Minibinder design against a PPOX class F420-dependent oxidoreductase

The binder covered a mixed surface on a PPOX class F420-dependent oxidoreductase from Chloroflexota. Strands and loops lay beside a helix bearing aromatic and other nonpolar side chains, with lysines and arginines at the edges.

Target sequence: MSGSPKPFVGLERQEYMSLTTFRKTGVPVSTPVWFAQAENRLYVLTDKKSGKVKRIRNNSAVTVAPCTSSGKLLGSAVEAQVRILPPEEESAAVRALNKKYSWKKKVFELMLVLQRSKRQNIYLEIVER

Starting binder, 63 residues: MSKREIILKILRKNIKEVKKENSKKLKIKKFIDALKIIEEVSENGDSDFSDRLALIVVDDLFD

A model of the two together, with the target as the first chain:
Amino acid sequence: MSGSPKPFVGLERQEYMSLTTFRKTGVPVSTPVWFAQAENRLYVLTDKKSGKVKRIRNNSAVTVAPCTSSGKLLGSAVEAQVRILPPEEESAAVRALNKKYSWKKKVFELMLVLQRSKRQNIYLEIVER
Amino acid sequence: MSKREIILKILRKNIKEVKKENSKKLKIKKFIDALKIIEEVSENGDSDFSDRLALIVVDDLFD
Repeated sequence: MSGSPKPFVGLERQEYMSLTTFRKTGVPVSTPVWFAQAENRLYVLTDKKSGKVKRIRNNSAVTVAPCTSSGKLLGSAVEAQVRILPPEEESAAVRALNKKYSWKKKVFELMLVLQRSKRQNIYLEIVER
Repeated sequence: MSKREIILKILRKNIKEVKKENSKKLKIKKFIDALKIIEEVSENGDSDFSDRLALIVVDDLFD
């Protein structure tokens, strides 16, 4: 029986969240990201080679907080745990992000094609800790 | 002003110029040139910032 019926309540109706990951030294690094919530999970699309992914591979404990596109915080940070999704488990993340961002996600993807980007898209799954 | 703040300011200005441009051919060229700013940030190893820049471009294109 779940004792936490509303994880991530502060993220409802928010377009961005500040995802804070930590360097080996413990120094926090915060980045505004798109996210989509499905059930008790958050999903994030990012670049496999990004600094946040490198930090997550070393330390999967993160915090999330609602923010503006500029990164100004709109609410309290929530402690969470992140997992990098293997390709065979990405479908829920893809559907959730497509549903939330719709045409904006299509434009973002077109920009990657126009850049002939070598970006390798991966999805993160984030759960409350 | 930090380097990130300078880059963001330049990118947002370039996107405003893309939106003002009436020539389809020149509009596309200006847009591709603006995207090169994002590519340079990524190639310099600051891919968290390049991801953020891409999201800002999408938002600015749609006002």

The binder's third helix made most of the contacts, helped by the second. Each step applied one or two swaps to the parent, the best design so far. Structures and binding changes alike came from computer prediction, and none was measured.

Step 1 combined D59R and F62Y in the third helix. Binder Asp59 had formed a salt bridge with target Lys104 and lain near Glu15 and Tyr16, while binder Phe62 rested against target Trp103 and Val107. Predicted affinity fell sharply, and the binder could not be placed reliably. Arginine may have been repelled by Lys104, but the two effects could not be separated.

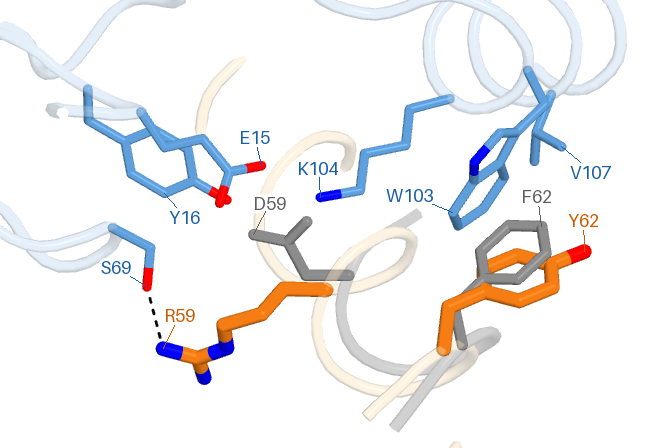
D59R and F62Y near target Glu15, Trp103 and Lys104, with old side chains gray, new ones orange and target residues blue. Each close-up shows one of several predicted models, with close polar atoms joined by dashes; a bond that most other predictions lack is treated as absent in the text.

Step 2 was R52Q, also in the third helix. The arginine had touched target Pro32 and Ser70, hydrogen bonding to the Ser70 backbone. Predicted affinity increased, and this design became the parent. Glutamine kept Pro32 and bonded to the backbone of target Ser69, a residue that binder Arg12 and Ile56 now also reached. A shorter, neutral side chain may have let the binder settle against this loop.

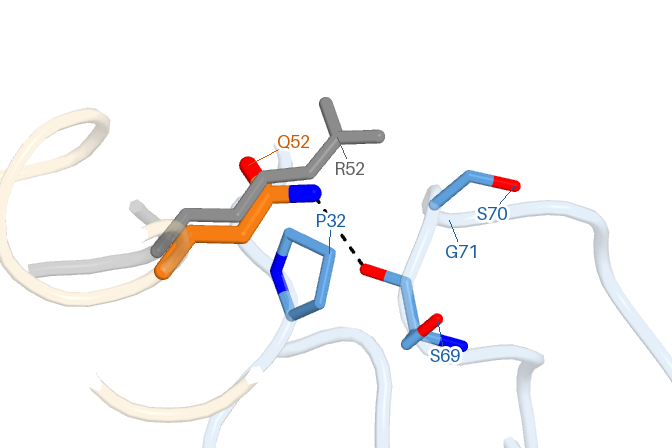
R52Q beside target Pro32, Ser69 and Ser70.

Step 3, L8S, changed a first-helix leucine that only grazed target Ser70. Predicted binding was essentially unchanged, so the parent stayed. Serine made no lasting contact, suggesting that the position contributed little.

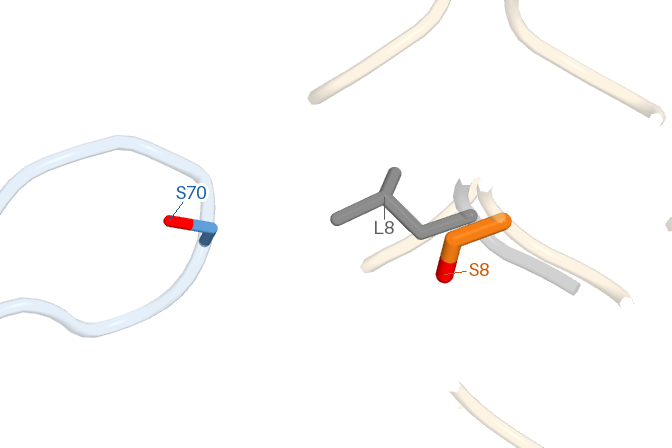
L8S near target Ser70.

Step 4 was Q52H, at the glutamine that touched target Pro32 and bonded to the Ser69 backbone. Predicted affinity held level, and glutamine was retained. Histidine preserved both interactions and added contact with Ser70, so either polar side chain apparently served.

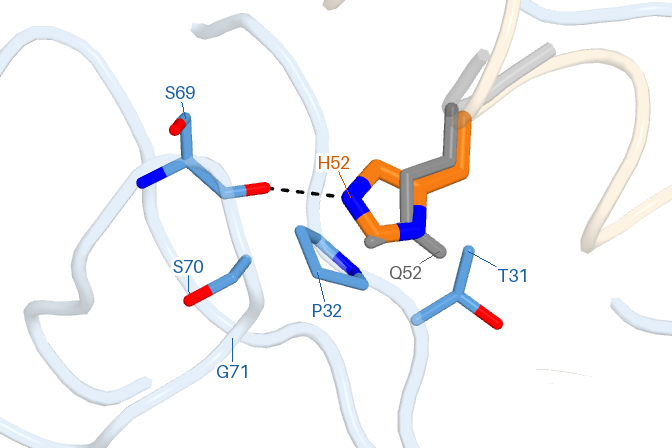
Q52H beside target Pro32, Ser69 and Ser70.

Step 5, D51K, replaced a third-helix aspartate that formed salt bridges with target Lys52 and Arg119. The swap was predicted to weaken binding greatly and was dropped. No dependable binding mode emerged, probably because lysine put a positive charge between two others.

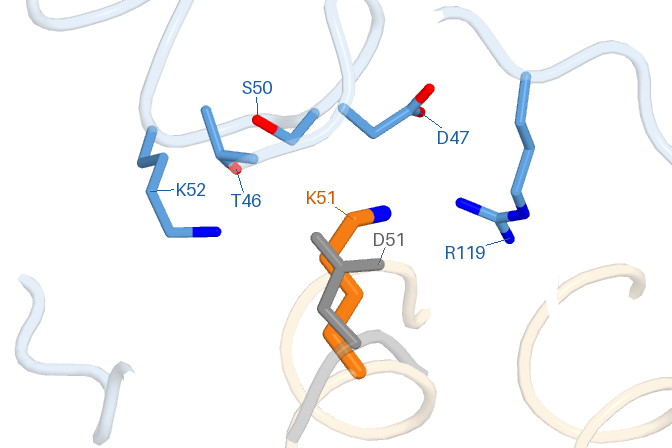
D51K near target Lys52 and Arg119.

Step 6 was D48Q, a turn earlier. Binder Asp48 had touched target Thr31 and Gly51, bonded to the Lys52 backbone and formed salt bridges with Lys52 and Arg55. Predicted affinity dropped steeply, and the aspartate stayed. The variant's placement was uncertain, but a longer, uncharged side chain seemed a poor match for this basic site at the start of a target helix.

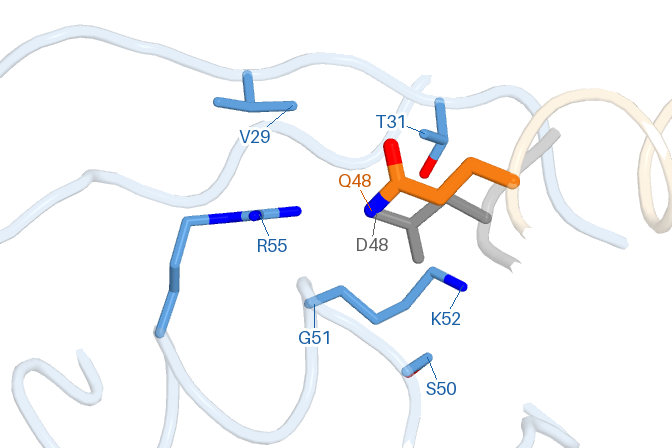
D48Q near target Gly51, Lys52 and Arg55.

Step 7, L35F, altered a second-helix leucine lying against target Met111, Leu114 and Gln115. Predicted affinity decreased, and the swap was discarded. Phenylalanine still met Met111 and Gln115, but both it and binder Phe31 were out of contact with Leu114. The rigid ring may have sat less comfortably against the target helix.

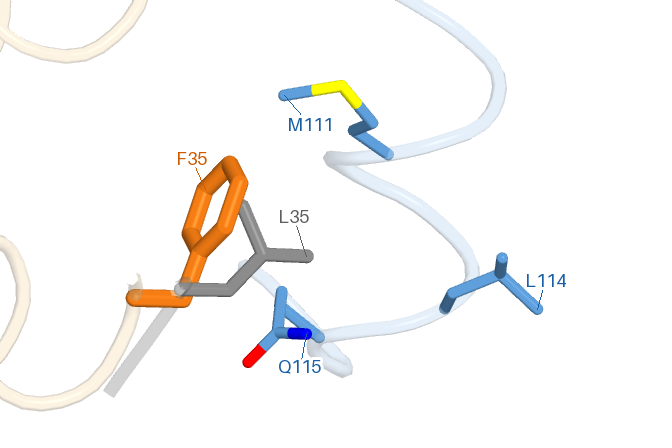
L35F beside target Met111, Leu114 and Gln115.

Step 8 was R12Y in the first helix, where arginine hydrogen bonded to target Ser69. There was no appreciable change in predicted binding, and the parent stood. Tyrosine kept the bond and touched Ser70, while the second helix lost some nonpolar contacts, so gains and losses may have cancelled.

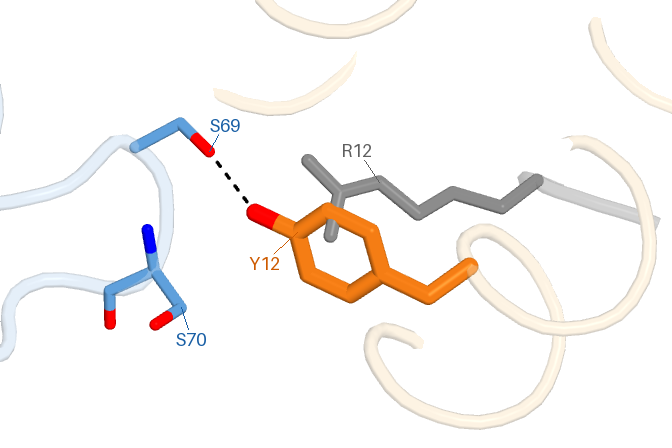
R12Y beside target Ser69 and Ser70.

Step 9 paired D48T with D59I. The first aspartate had formed salt bridges with target Lys52 and Arg55; the second had one with Lys104 and a hydrogen bond to Tyr16. Together the swaps were predicted to weaken binding severely, and neither was kept. The complex was too uncertain to read. Given step 6, losing Asp48 could have been enough, leaving the effect of isoleucine unknown.

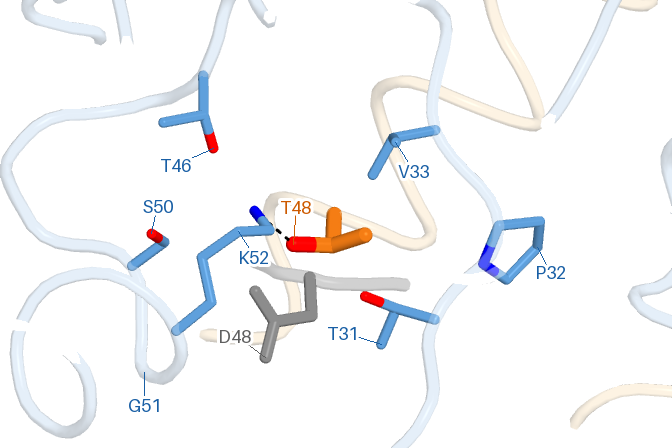
D48T near target Thr31, Gly51 and Lys52.

Step 10 tested F62Y alone, at the ring resting on target Trp103 and Val107. Predicted affinity went down, so phenylalanine remained. Tyrosine held Val107 but lost Trp103, perhaps because its hydroxyl suited this nonpolar patch poorly. The decline was smaller than in step 1, hinting that D59R had added harm there, although the parents differed.

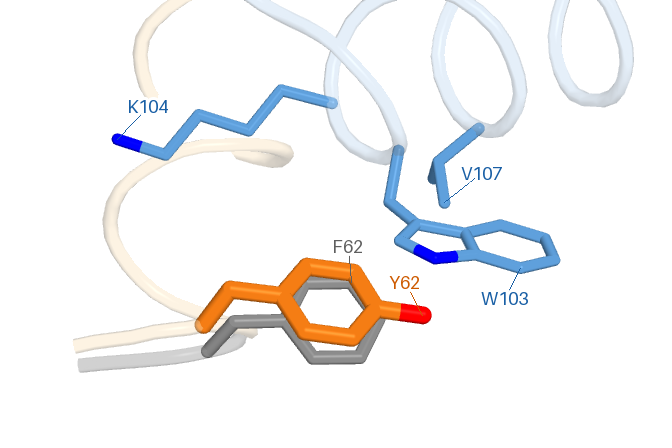
F62Y beside target Trp103, Lys104 and Val107.

Step 11 combined D51Y and L55Q. Binder Asp51 had paired with target Lys52 and Arg119, and binder Leu55 had lain among target Tyr16, Val33, Trp34 and Phe108. The pair was predicted to strengthen binding and gave the new parent. Tyr51 reached target Leu45, Thr46, Asp47, Phe108, Leu112 and Arg119, and hydrogen bonded to Asn121. Gln55 stayed against Tyr16, Trp34 and Phe108 and bonded to the Trp34 backbone. Filling a pocket plausibly outweighed the lost salt bridges, though neither swap was tested alone.

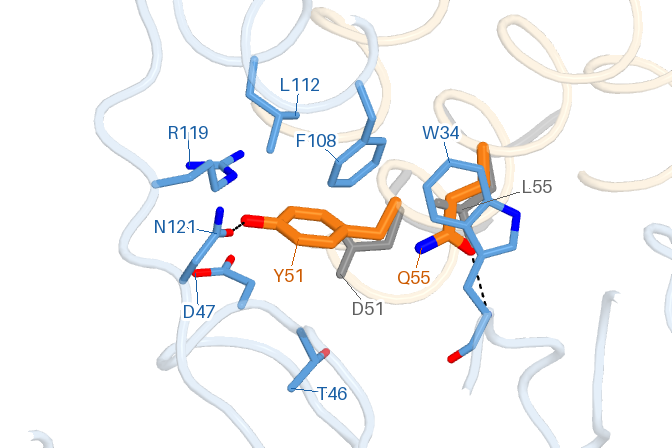
D51Y and L55Q among target Trp34, Phe108, Leu112, Arg119 and Asn121.

Step 12 was D59M. The aspartate had bonded to target Tyr16 and Trp34 and paired with Lys104, but sat close to the similarly charged Glu15. Predicted affinity rose, and the swap was carried forward. Methionine lay against Glu15 and Trp34. A flexible, neutral side chain probably relieved the repulsion from Glu15 without introducing any from Lys104.

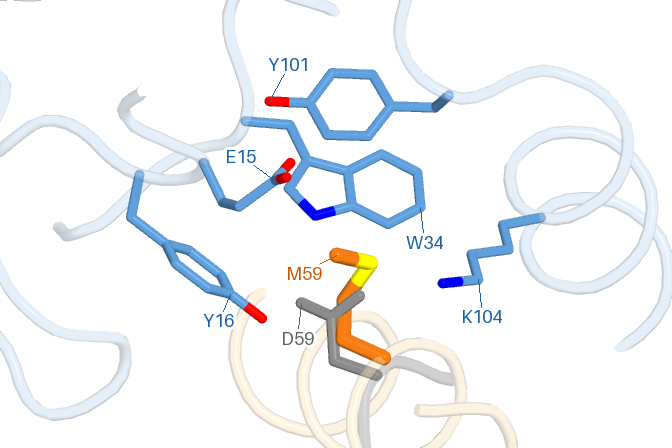
D59M among target Glu15, Trp34 and Lys104.

Step 13, D48F, returned to the aspartate held by target Lys52 and Arg55. It was predicted to weaken binding and was not adopted. The ring touched target Thr31 and Pro32, which apparently did not make up for the missing salt bridges and backbone hydrogen bond.

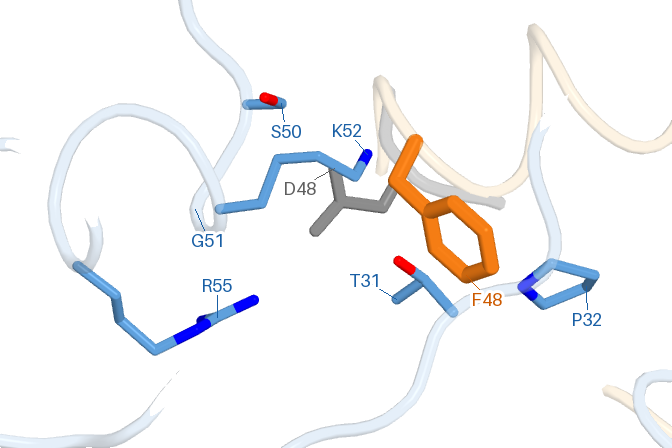
D48F near target Thr31, Pro32, Lys52 and Arg55.

Step 14 joined Q52I and M59Y. Binder Gln52 had touched target Pro32 and bonded to the Ser69 backbone, while binder Met59 met target Glu15 and Trp34. A large decrease in predicted affinity followed, and the parent stayed. Ile52 touched target Tyr16 and Pro32 but could not form the hydrogen bond. Tyr59 bonded to Glu15 and contacted Trp34 and Lys104. Either the lost bond or the bulkier ring could have been responsible.

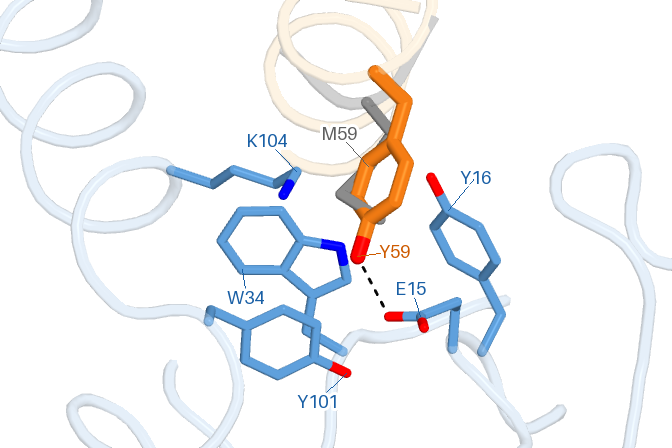
M59Y among target Glu15, Trp34 and Lys104.

Step 15 was I56H, at a third-helix isoleucine touching target Ser69. Predicted affinity decreased markedly, and isoleucine was kept. Histidine added a bond to the Ser69 backbone, while binder Arg12 and Ser42 lost bonds to target Ser70 and Arg119, respectively. These modest shifts did not explain so large a drop.

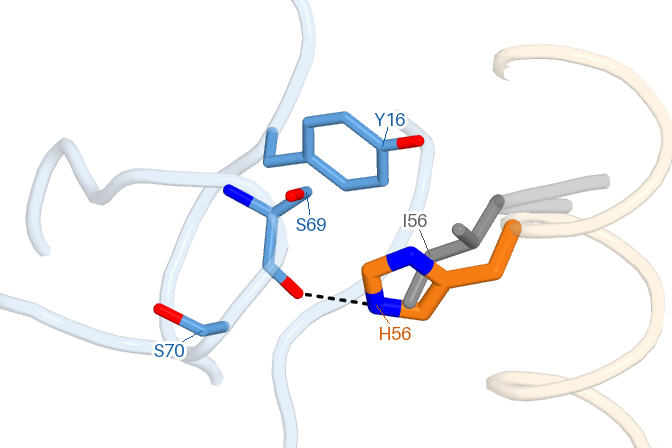
I56H beside target Tyr16, Ser69 and Ser70.

Step 16, Q55Y, changed the glutamine lying against target Trp34 and Phe108. The swap was predicted to weaken binding substantially and was set aside. The binder had no well-defined position, and a site that had accommodated leucine and glutamine may have been too tight for a ring.

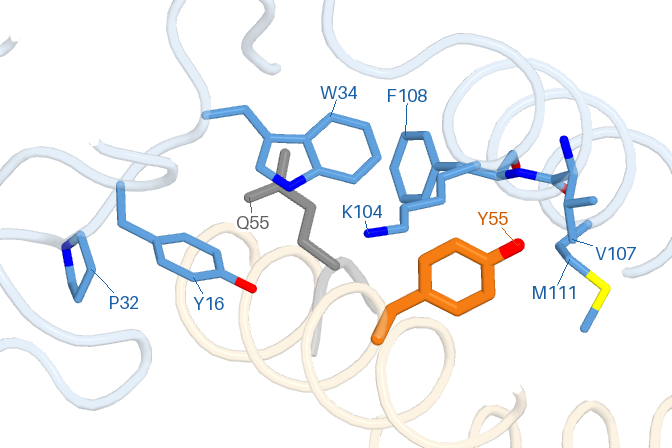
Q55Y among target Tyr16, Trp34 and Phe108.

Step 17 was R12Q, at an arginine by then bonded to target Ser69 and Ser70. Predicted affinity stayed about the same, as did the parent. Glutamine made no persistent contact, so those bonds seemed dispensable.

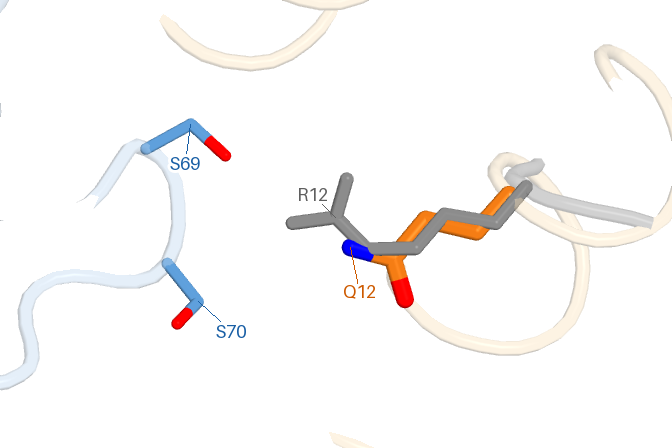
R12Q near target Ser69 and Ser70.

Step 18, F31I, replaced a second-helix ring touching target Met111. It made no clear difference to predicted binding and was not taken up. Isoleucine fell out of steady contact with the target, suggesting that this interaction was peripheral.

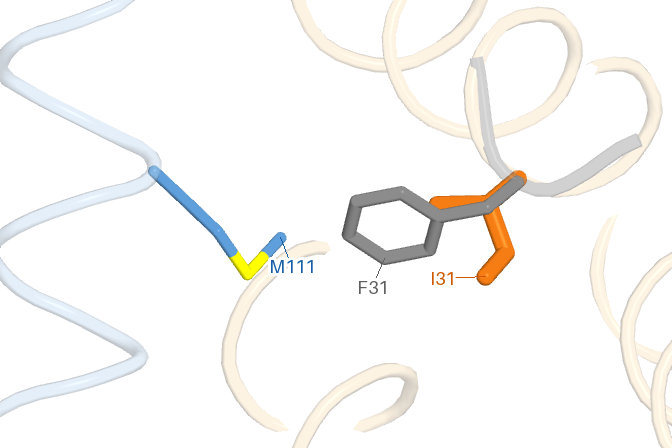
F31I near target Met111.

Step 19 was V58W, at a third-helix valine surrounded by target Trp34, Lys104, Val107 and Phe108. Predicted affinity plunged, and valine remained. No credible arrangement of the complex was found, most likely because tryptophan was too large for the enclosed space.

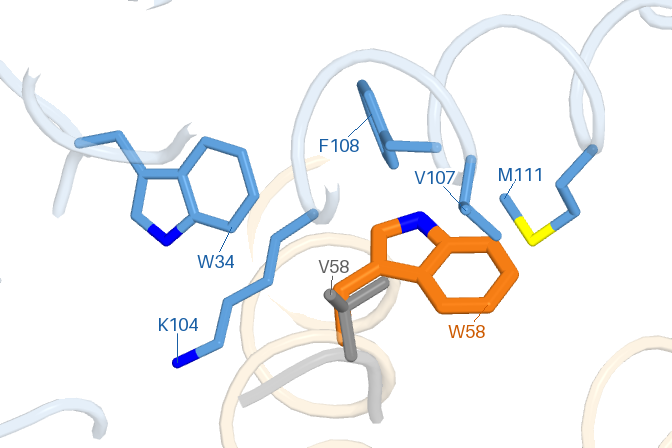
V58W among target Trp34, Lys104, Val107 and Phe108.

The best design came from step 12 and carried D51Y, R52Q, L55Q and D59M. Its interface was confidently modelled, and its predicted binding was far stronger than that of the starting binder.

Final sequence: MSKREIILKILRKNIKEVKKENSKKLKIKKFIDALKIIEEVSENGDSDFSYQLAQIVVMDLFD

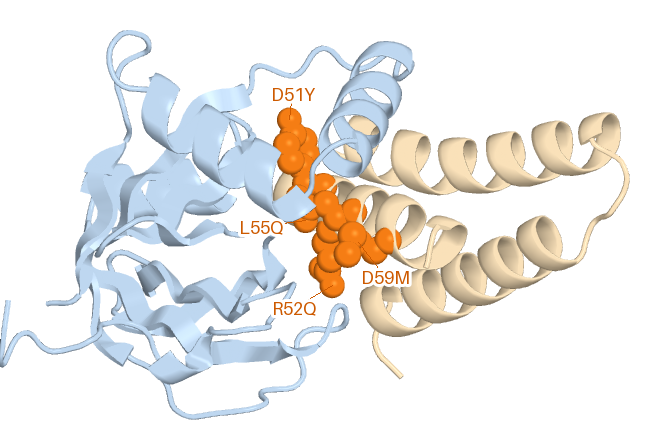
The final complex, with the target pale blue, the binder pale orange and side chains that differ from the start as orange spheres.

Overall, the predictions favored an interface carried by the binder's third helix. Position 48 needed aspartate facing target Lys52 and Arg55, and every design that replaced it fared worse. Tyrosine at 51, reaching toward target Phe108, Leu112 and Asn121, was favored together with glutamine at 55 against Trp34 and Phe108. Position 52 suited glutamine or histidine, each able to bond to the target's Ser69 backbone. Position 59 suited flexible, neutral methionine beside target Glu15 and Trp34. Nonpolar Ile56, Val58 and Phe62 on the binder were best left in place, whereas positions 8, 12 and 31 tolerated the swaps tried.

The predictions argued against lysine at binder position 51, large rings at 55 and 58, histidine at 56, phenylalanine at 35 and tyrosine at 62. Arginine, isoleucine and tyrosine at 59, and isoleucine at 52, appeared only in unfavorable pairs, so their individual effects remained uncertain.